# Redesigning a minibinder against a PemK-like protein

The target is a PemK-like protein, and the sequence shown may be one domain of it.

Target: MALYYHPKQGDVLLCDFTRGFVAPEMLKIRKVVVISPTATHNRKLCTVVPISSTAPEIQHDWHHLLRTNPLQSDGYKALWVKCDMIYTVSFERLDKLHRKTRSKGREYFVPRLCTEDMRGVISGVKAYLPL

Starting minibinder: GRQRRLAVQLYRVFQSGKRNMEPYGITDPKFVRLYLKYLKKNYSRSPLQRKIIREMEEVARETKANPAKFFAAVEEKTSLGKYKKEAQ

Predicted structure:
Amino acid sequence: MALYYHPKQGDVLLCDFTRGFVAPEMLKIRKVVVISPTATHNRKLCTVVPISSTAPEIQHDWHHLLRTNPLQSDGYKALWVKCDMIYTVSFERLDKLHRKTRSKGREYFVPRLCTEDMRGVISGVKAYLPL
Amino acid sequence: GRQRRLAVQLYRVFQSGKRNMEPYGITDPKFVRLYLKYLKKNYSRSPLQRKIIREMEEVARETKANPAKFFAAVEEKTSLGKYKKEAQ
């Protein structure tokens, strides 16, 4: 698991939180949204926030319900971005999303948030870190 | 309180589901059944959410799980519609 290219702001990727974290931090491989500006990614780091299908018990302004599900399967599921869980991670932790095909193993893809959802995520980050 | 906040959350989730299912071949009743199964599993945290989901299941029966008819009828025929203004 390691990206070989510079991700773009708004990309949805897999992020490996299984090593070097402790509860109640993220402890699983999770889908994340890249929130750092694309121009800053040449140092092989980017900042991400996680996507969860679990609704927050108390909904705060830093919980963004995606208006448009960027995943091509299971579009009926509500996806929540936890904009308070801000991580700067190495590209070593990142990978493209994938799905199995019936004929040839895995197909890789990188969805992107639409403009409205990206604004919502940034607004959630700003609500948590009032800048 | 809590039950009302969770009902408002369910309204927002319903609108998200309606918007996202419309492009994916909304004529197949299977998608309404999958959607309700998903809601029952993930949005049954309060008695009010469970009541609203039971009402939505009744709408699904009445509309024979036709997705366009189902999504059009839920706000009008269930108590979920009560939470529209607060969710906006």
């Amino acid at each position: 698991m390691a990206l070989y290219y510079h991700p773009k702001q708004g990309d949805v990727l897999l992020c490996d939180f299984t090593r070097g974290f402790v509860a109640p931090e993220m402890l699983k491989i999770r889908k994340v949204v890249v929130i750092s500006p694309t121009a800053t990614h040449n140092r092989k780091l980017c900042t991400v926030v996680p996507i969860s299908s679990t609704a927050p018990e108390i909904q705060h302004d830093w919980h963004h319900l995606l208006r448009t599900n960027p995943l091509q399967s299971d579009g009926y599921k509500a996806l929540w971005v936890k904009c308070d869980m801000i991580y700067t991670v190495s590209f070593e932790r990142l990978d493209k999303l994938h799905r199995k095909t019936r004929s040839k193993g895995r197909e890789y893809f990188v969805p992107r948030l639409c403009t409205e959802d990206m604004r919502g995520v940034i607004s959630g980050v700003k609500a948590y870190l009032p800048l | 309180g809590r039950q009302r906040r969770l009902a408002v959350q369910l309204y927002r989730v319903f609108q998200s589901g309606k918007r996202n299912m419309e492009p994916y071949g909304i004529t197949d009743p299977k998608f309404v059944r999958l959607y309700l199964k998903y809601l029952k599993k993930n949005y049954s945290r309060s008695p009010l959410q469970r009541k609203i989901i039971r009402e939505m299941e009744e709408v699904a029966r009445e509309t024979k799980a036709n997705p366009a008819k189902f999504f059009a009828a839920v706000e009008e025929k269930t108590s979920l519609g009560k939470y529209k203004k607060e969710a906006q």

Every structure and every outcome described here is a structure prediction model's view of the interface, not a laboratory result.

## 1. R5M, V13W and Y38M

Two of these positions lie on helix 1 of the binder and one on helix 2. In the template, Arg5 only grazed target Ile58, and Val13 packed against target Ala78. Tyr38 packed on target Tyr76 and Lys77 and hydrogen-bonded to the backbone of Ala78. In this binder, the three substitutions together were predicted to reduce binding sharply, so the template stayed. The model found no reliable placement, which leaves no new contacts to read. One plausible factor is size: tryptophan is far bulkier than the valine that had fitted beside Ala78.

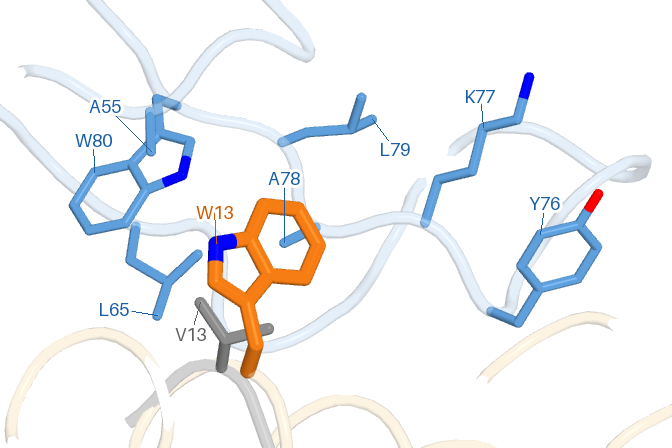
V13W, with the old side chain in gray, the new one in orange and target residues including Leu65, Ala78 and Trp80 in blue, laid onto the earlier design's pose. In every panel, a dashed line is a polar contact in that particular model; a bond that most other predictions lack is treated as absent in the text.

## 2. V13K, Y38E and R45K

Val13 and Tyr38 were changed again, now to charged residues, along with Arg45 in the loop after helix 2. Arg45 packed on target Ala55 and hydrogen-bonded to the backbone of Ala55 and Pro56. For the binder in complex with the target, this variant was predicted to be strongly affinity-reducing, and it was dropped. Again no dependable pose emerged. Y38E replaces an aromatic ring with a shorter, negatively charged chain, which probably cannot replace the packing on Tyr76.

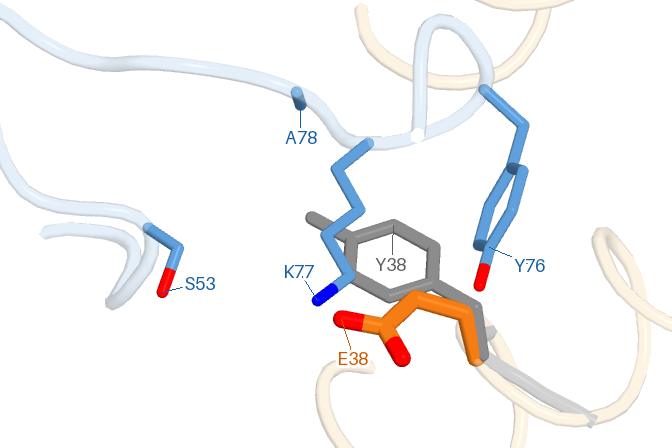
Y38E beside target Ser53, Tyr76, Lys77 and Ala78, laid onto the earlier design's pose.

## 3. Y38V and N42Y

Both residues are on helix 2. Tyr38 had the contacts with Tyr76, Lys77 and Ala78 already described, while Asn42 merely brushed target Ser53. Against the target, the variant was predicted to perform far worse than the template, which was kept. The model could not place the binder with confidence. Valine has neither the ring nor the hydroxyl of tyrosine, a likely handicap at position 38, though the added bulk of N42Y may also have contributed.

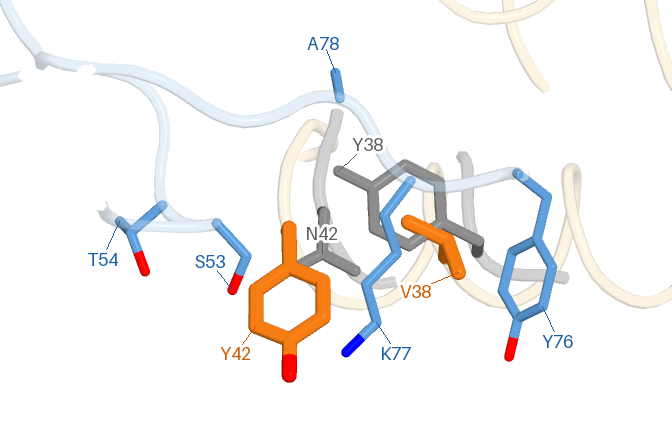
Y38V and N42Y near target Ser53, Thr54, Tyr76, Lys77 and Ala78.

## 4. Q9S, S16L and Y38D

On helix 1, Gln9 packed on target Trp80 and hydrogen-bonded to the backbone of Pro56, and Ser16 lightly touched Leu65, Leu66 and Arg67. Tyr38 was the third residue changed. The variant's predicted affinity for the target decreased by a wide margin, and the template was unchanged. No trustworthy complex was produced. Q9S shortens a side chain that had reached two target residues, and Y38D puts a small charged group where a ring had packed; either could be responsible.

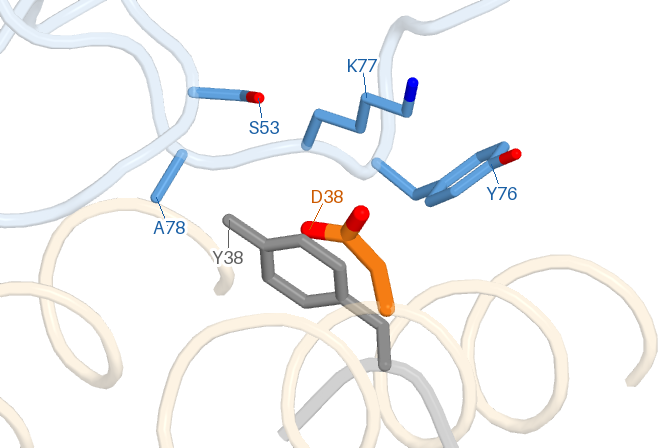
Y38D near target Ser53, Tyr76, Lys77 and Ala78.

## 5. S16V, M21Q and Y35S

Ser16 made only passing contact with Leu65, Leu66 and Arg67. Met21, farther along helix 1, and Tyr35, on helix 2, each packed on target Tyr76. The predicted affinity of this variant, set against the template, came out ahead, and all three substitutions were carried forward. Val16 packed on Leu65, Arg67 and Tyr76, and Ser35 packed on Tyr76 while hydrogen-bonding to its backbone. Gln21 had no lasting contact. Elsewhere, Val13 gained packing on Leu65 and a hydrogen bond from its own backbone to Tyr76, Arg5 formed a salt bridge with Glu57, and Asn20 lost contacts with Thr68 and Asn69. Valine's greater nonpolar surface probably helped at position 16, but the three effects cannot be separated.

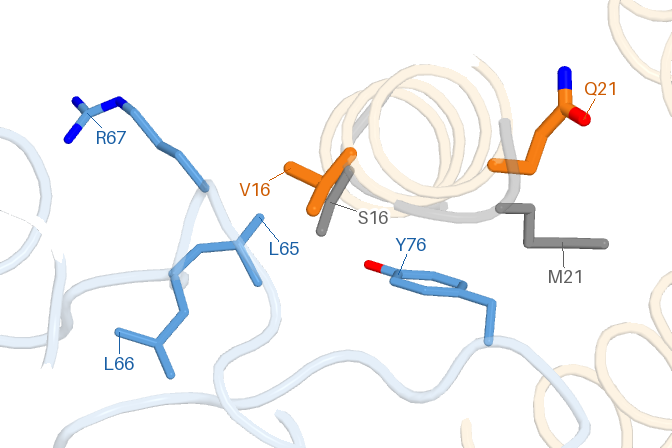
S16V and M21Q near target Leu65, Leu66, Arg67 and Tyr76.

## 6. V16G and Y38F

Val16 packed on Leu65, Arg67 and Tyr76. Tyr38 now packed on Lys77 and Ala78 and hydrogen-bonded to the backbone of Ser53 and Ala78. In this binder, the pair was predicted to reduce binding greatly, and the template stood. The predicted pose was too uncertain to interpret. Glycine removes the whole side chain that had packed at position 16, while phenylalanine removes only a hydroxyl, but the result does not say which mattered more.

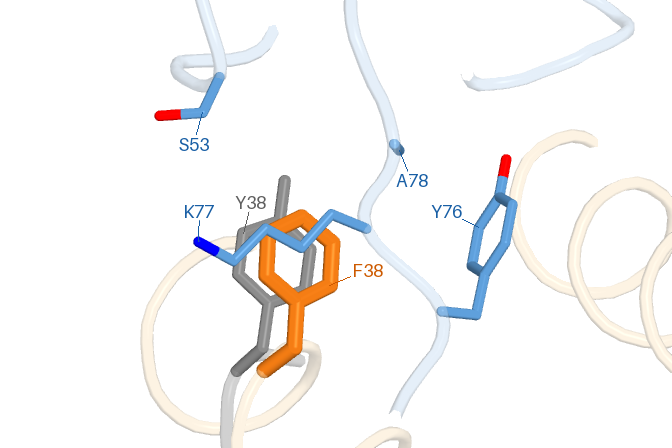
Y38F near target Ser53, Tyr76, Lys77 and Ala78.

## 7. R2K, R12P and R45F

Arg2 formed a salt bridge with target Glu57, and Arg12 hydrogen-bonded to Gln59; both are on helix 1. Arg45, in the loop, packed on Ala55, hydrogen-bonded to its backbone and paired with Glu57. For the binder in complex with the target, the variant was predicted to be a severely affinity-reducing change and was not kept. The model offered no firm pose. Proline usually disrupts a helix when placed inside one, so R12P is a reasonable suspect.

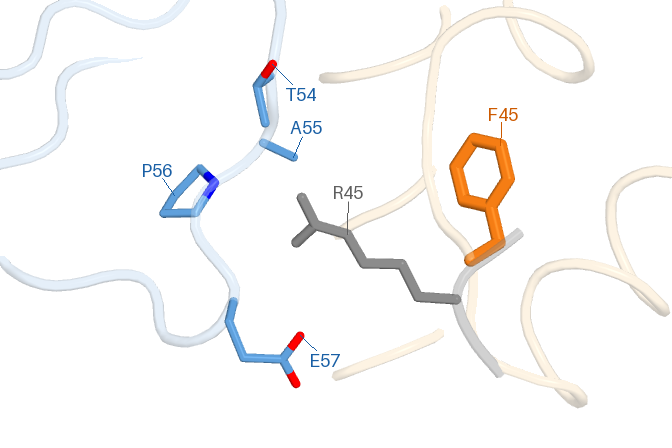
R45F near target Thr54, Ala55, Pro56 and Glu57, laid onto the earlier design's pose.

## 8. Q9F and V16I

Gln9 still packed on Trp80 and hydrogen-bonded to the backbone of Pro56, and Val16 still touched Leu65, Arg67 and Tyr76. Against the target, the variant was predicted to perform far worse than the template, which remained in place. Phe9 packed on Gln59 and Trp80, but the hydrogen bond to Pro56 was gone, as expected for a side chain that cannot form one. Ile16 kept only Arg67. Arg2 and Arg5 lost their salt bridges with Glu57, while Asn20 gained contacts with Gly75 and Tyr24 packed on Gln72.

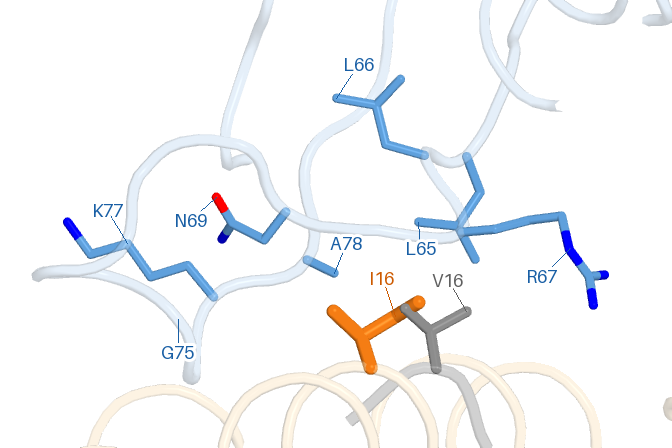
V16I near target Leu65, Arg67, Gly75 and Ala78.

## 9. R2Y, V16I and N20K

Arg2 paired with Glu57, Val16 packed as before, and Asn20 made light contact with target residues from Arg67 to Tyr76. The variant's predicted affinity for the target decreased markedly, and the template was retained. Tyr2 only skimmed Glu57, Ile16 packed on Leu65, Tyr76 and Ala78, and Lys20 hydrogen-bonded to the backbone of Ser73. Arg5 also lost its salt bridge with Glu57, although Gln9, Tyr38 and Leu39 gained contacts. Swapping Arg2 for an uncharged residue opposite a negative one may have contributed; the good packing of Ile16 does not explain the drop.

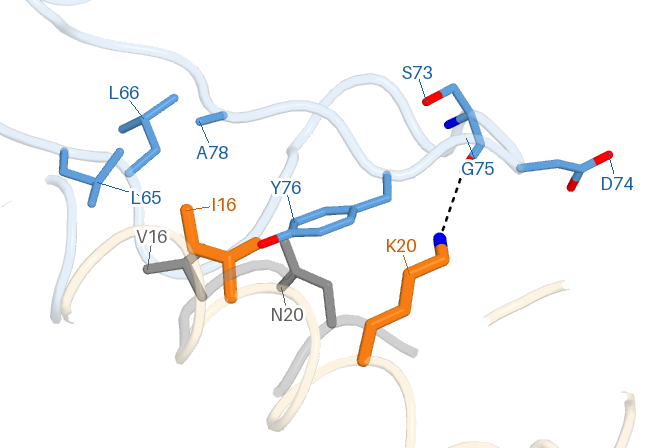
V16I and N20K near target Leu65, Ser73, Gly75, Tyr76 and Ala78.

## 10. V16G and L34V

Val16 packed on Leu65, Arg67 and Tyr76, and Leu34 on helix 2 packed on Asp74. The predicted affinity of the variant, set against the template, came out far behind, so neither substitution was kept. Gly16 hardly met Tyr76, and Val34 packed on Gly75. Val13 lost both its packing on Leu65 and its backbone hydrogen bond to Tyr76, and Ser35 no longer packed on Tyr76. Removing the side chain at position 16 probably left that patch poorly filled, though L34V may have played a part.

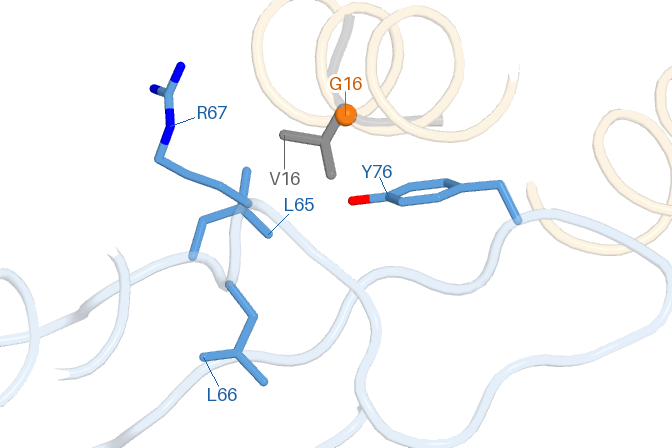
V16G near target Leu65, Leu66, Arg67 and Tyr76.

## 11. G17T and R45M

Gly17 on helix 1 just touched Tyr76. Arg45 packed on Ala55, hydrogen-bonded to its backbone and formed a salt bridge with Glu57. In this binder, the two substitutions together were predicted to boost binding, and both joined the template. Thr17 packed on Tyr76 and Met45 on Glu57. Gln9 gained a hydrogen bond to Gln59, and Asn20 gained contacts with Asn69 and Gly75, while Arg5 lost its salt bridge with Glu57 and Val13 its backbone hydrogen bond. Threonine offers a side chain where glycine has none, a likely benefit. The salt bridge lost at Arg45 was evidently affordable in this combination.

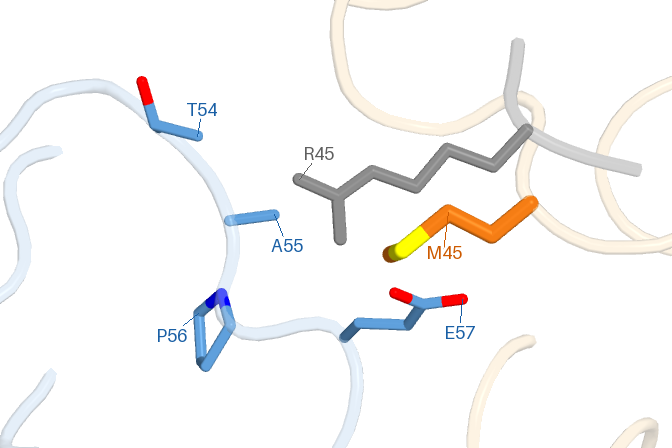
R45M near target Thr54, Ala55, Pro56 and Glu57.

## 12. R19Y, N20S and Y38L

Arg19 hydrogen-bonded to the backbone of target Arg67 despite the like charge nearby. Asn20 packed on Asn69 and Gly75 and hydrogen-bonded to their backbones. Tyr38 packed on Ser53, Tyr76, Lys77 and Ala78, with hydrogen bonds to the backbone of Ser53 and Ala78. For the binder in complex with the target, the variant was predicted to be a strongly affinity-reducing change, leaving the template as it was. No pose was secure enough to read. Leucine is nonpolar but lacks tyrosine's ring and hydroxyl, so Y38L is one probable contributor among three.

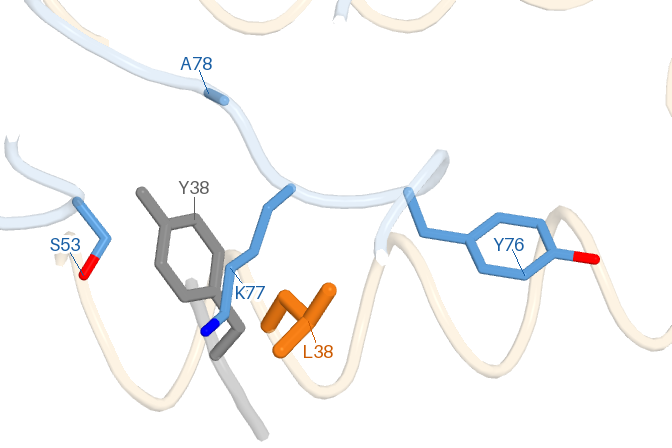
Y38L near target Ser53, Tyr76, Lys77 and Ala78.

## 13. T17L and N42Q

Thr17 packed on Tyr76, and Asn42 at the end of helix 2 only glanced against Ser53, Thr54 and Ala55. Against the target, the variant was predicted to perform better than the template, and both substitutions were carried forward. Leu17 packed on Tyr76 and Lys77. Gln42 packed on Thr54 and hydrogen-bonded to the backbone of Ala55, and Ser35 regained its hydrogen bond to the backbone of Tyr76. A larger nonpolar side chain at 17 and a longer amide at 42 both fit the added contacts, but their shares are unknown.

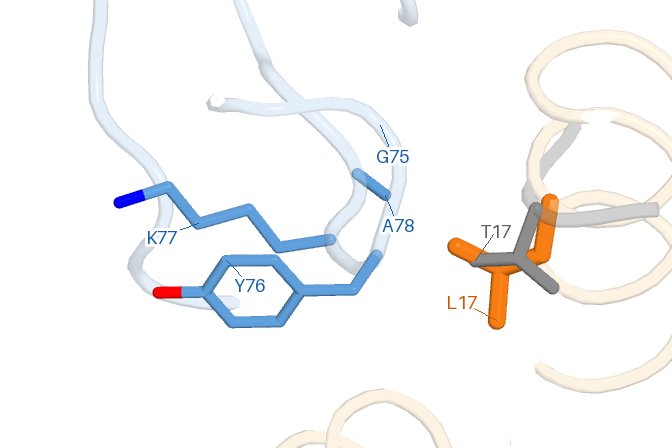
T17L near target Gly75, Tyr76, Lys77 and Ala78.

## 14. N20Y and Q42V

Asn20 packed on Asn69 and Gly75 and hydrogen-bonded to the backbone of Gly75 and Lys77. Gln42 had its new contacts with Thr54 and Ala55. The variant's predicted affinity for the target was roughly maintained, and the template was not replaced. Tyr20 spread over Leu66, Thr68, Asn69, Gly75 and Lys77, with a hydrogen bond to the backbone of Leu66. Val42 packed on Thr54 and Ala55 without the hydrogen bond, and Val13 lost Leu65. The gains and losses may have offset each other.

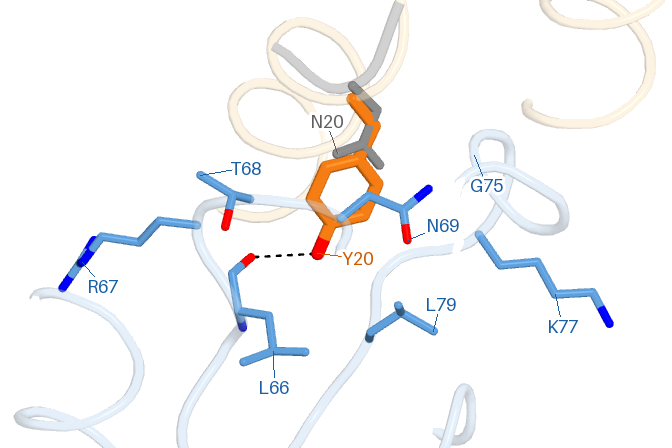
N20Y near target Leu66, Thr68, Asn69, Gly75 and Lys77.

## 15. R19Y and L34K

Arg19 now sat near the like-charged Arg67 without a favorable contact, and Leu34 packed on Tyr76. The predicted affinity of the variant, set against the template, came out about even, and the template stayed. Tyr19 found no stable partner, while Lys34 still packed on Tyr76, probably through the nonpolar part of its long chain. Asn20, Tyr24 and Tyr38 each lost a packing contact, on Asn69, Gln72 and Tyr76 respectively.

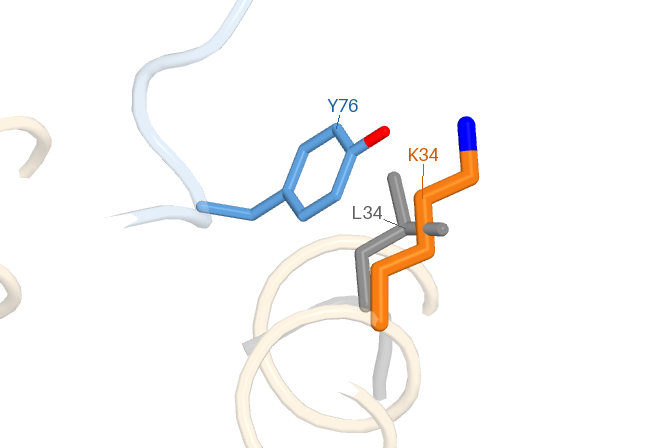
L34K beside target Tyr76.

## 16. S35Q and Y38F

Ser35 hydrogen-bonded to the backbone of Tyr76. Tyr38 packed on Ser53, Tyr76, Lys77 and Ala78 and hydrogen-bonded to the backbone of Ser53 and Ala78. In this binder, the pair was predicted to leave binding about the same, and neither substitution was adopted. Gln35 scarcely met Tyr76. Phe38 kept all four packing contacts without the hydrogen bonds, which suggests that the ring matters more here than the hydroxyl. Leu17 shifted from Tyr76 to Ala78, and Val13 and Asn20 each lost a contact.

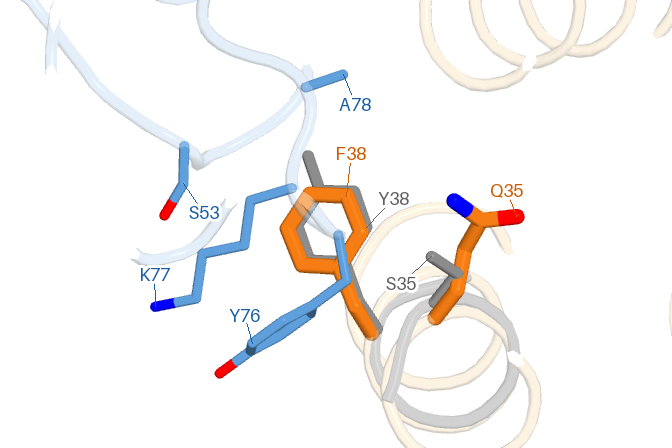
Y38F and S35Q near target Ser53, Tyr76, Lys77 and Ala78.

## 17. L6F, Q9H and Y43A

Leu6 skirted Glu57. Gln9 packed on Trp80 and hydrogen-bonded to Gln59 and the backbone of Pro56, and Tyr43 in the loop packed on Ala55 and hydrogen-bonded to Trp80. For the binder in complex with the target, the variant was predicted to be a heavily affinity-reducing change, and the template was kept. His9 had only slight contact with Gln59, and neither Phe6 nor Ala43 held a steady one. Val13 moved onto Trp80, losing Leu65 and Ala78. Alanine has neither ring nor hydroxyl, so Y43A probably cost something, as did the contacts lost at position 9.

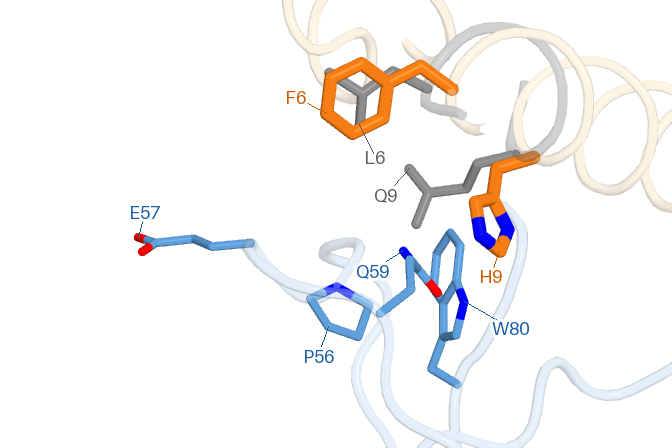
Q9H and L6F near target Pro56, Glu57, Gln59 and Trp80.

## 18. V16N and Q42T

Val16 packed on Leu65, and Gln42 packed on Thr54 and hydrogen-bonded to the backbone of Ala55. Against the target, the variant was predicted to perform worse than the template, which was left unchanged. Asn16 kept Leu65 and added a hydrogen bond to the backbone of Leu66, yet Thr42 made only faint contact with Ser53, Thr54 and Ala55. Gln9, Val13 and Leu17 also lost contacts. Threonine's shorter side chain may explain the loss at 42.

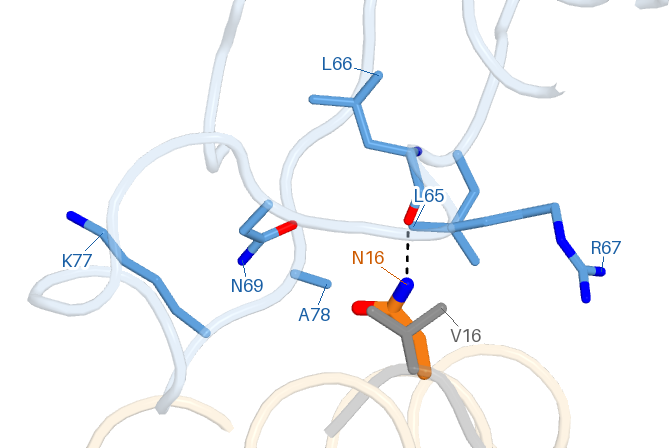
V16N near target Leu65, Leu66, Arg67 and Asn69.

## The final design

The best design overall was the variant with T17L and N42Q. Relative to the starting binder it carries S16V, G17L, M21Q, Y35S, N42Q and R45M, and it was predicted to bind far better.

Final minibinder: GRQRRLAVQLYRVFQVLKRNQEPYGITDPKFVRLSLKYLKKQYSMSPLQRKIIREMEEVARETKANPAKFFAAVEEKTSLGKYKKEAQ

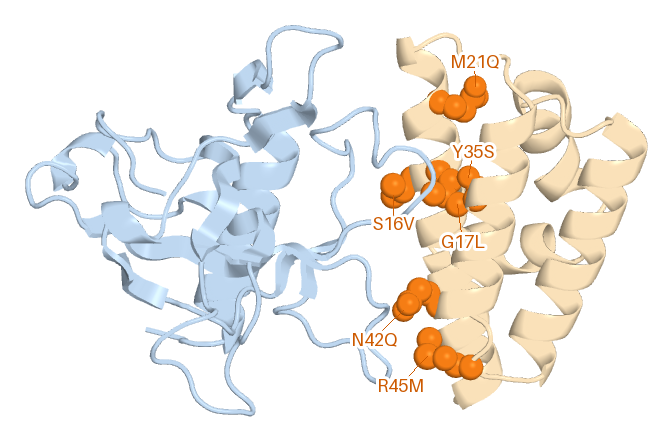
The whole final complex, with the target in pale blue, the binder in pale orange and the side chains that differ from the start as orange spheres.

## What this target wants from a binder

The predictions favor a binder that surrounds target Tyr76 and its neighbors with well-fitted, mostly nonpolar side chains. Position 38 wants an aromatic ring: every variant without one fell far behind, though always with other changes, while phenylalanine held even once. Position 16 favors valine; glycine, isoleucine and asparagine all appeared in weaker variants. Position 17 gained from threonine and then leucine, each time alongside another substitution. Position 13 is best left as valine, since tryptophan and lysine both came with large losses.

Around Pro56, Gln59 and Trp80, Gln9 combines packing with hydrogen bonds, and no replacement tried there did well. Tyr43 also looks worth keeping, on the evidence of one combined variant. At 42, glutamine suits Thr54 and Ala55, and valine may serve. At 45, methionine was tolerated or helpful. Positions 19, 20, 34 and 35 seem more forgiving, though not of every change.

The main things to avoid are charge or lost bulk at 38, an empty position 16 and proline within helix 1. Because substitutions always came in groups, these remain leanings, not proofs.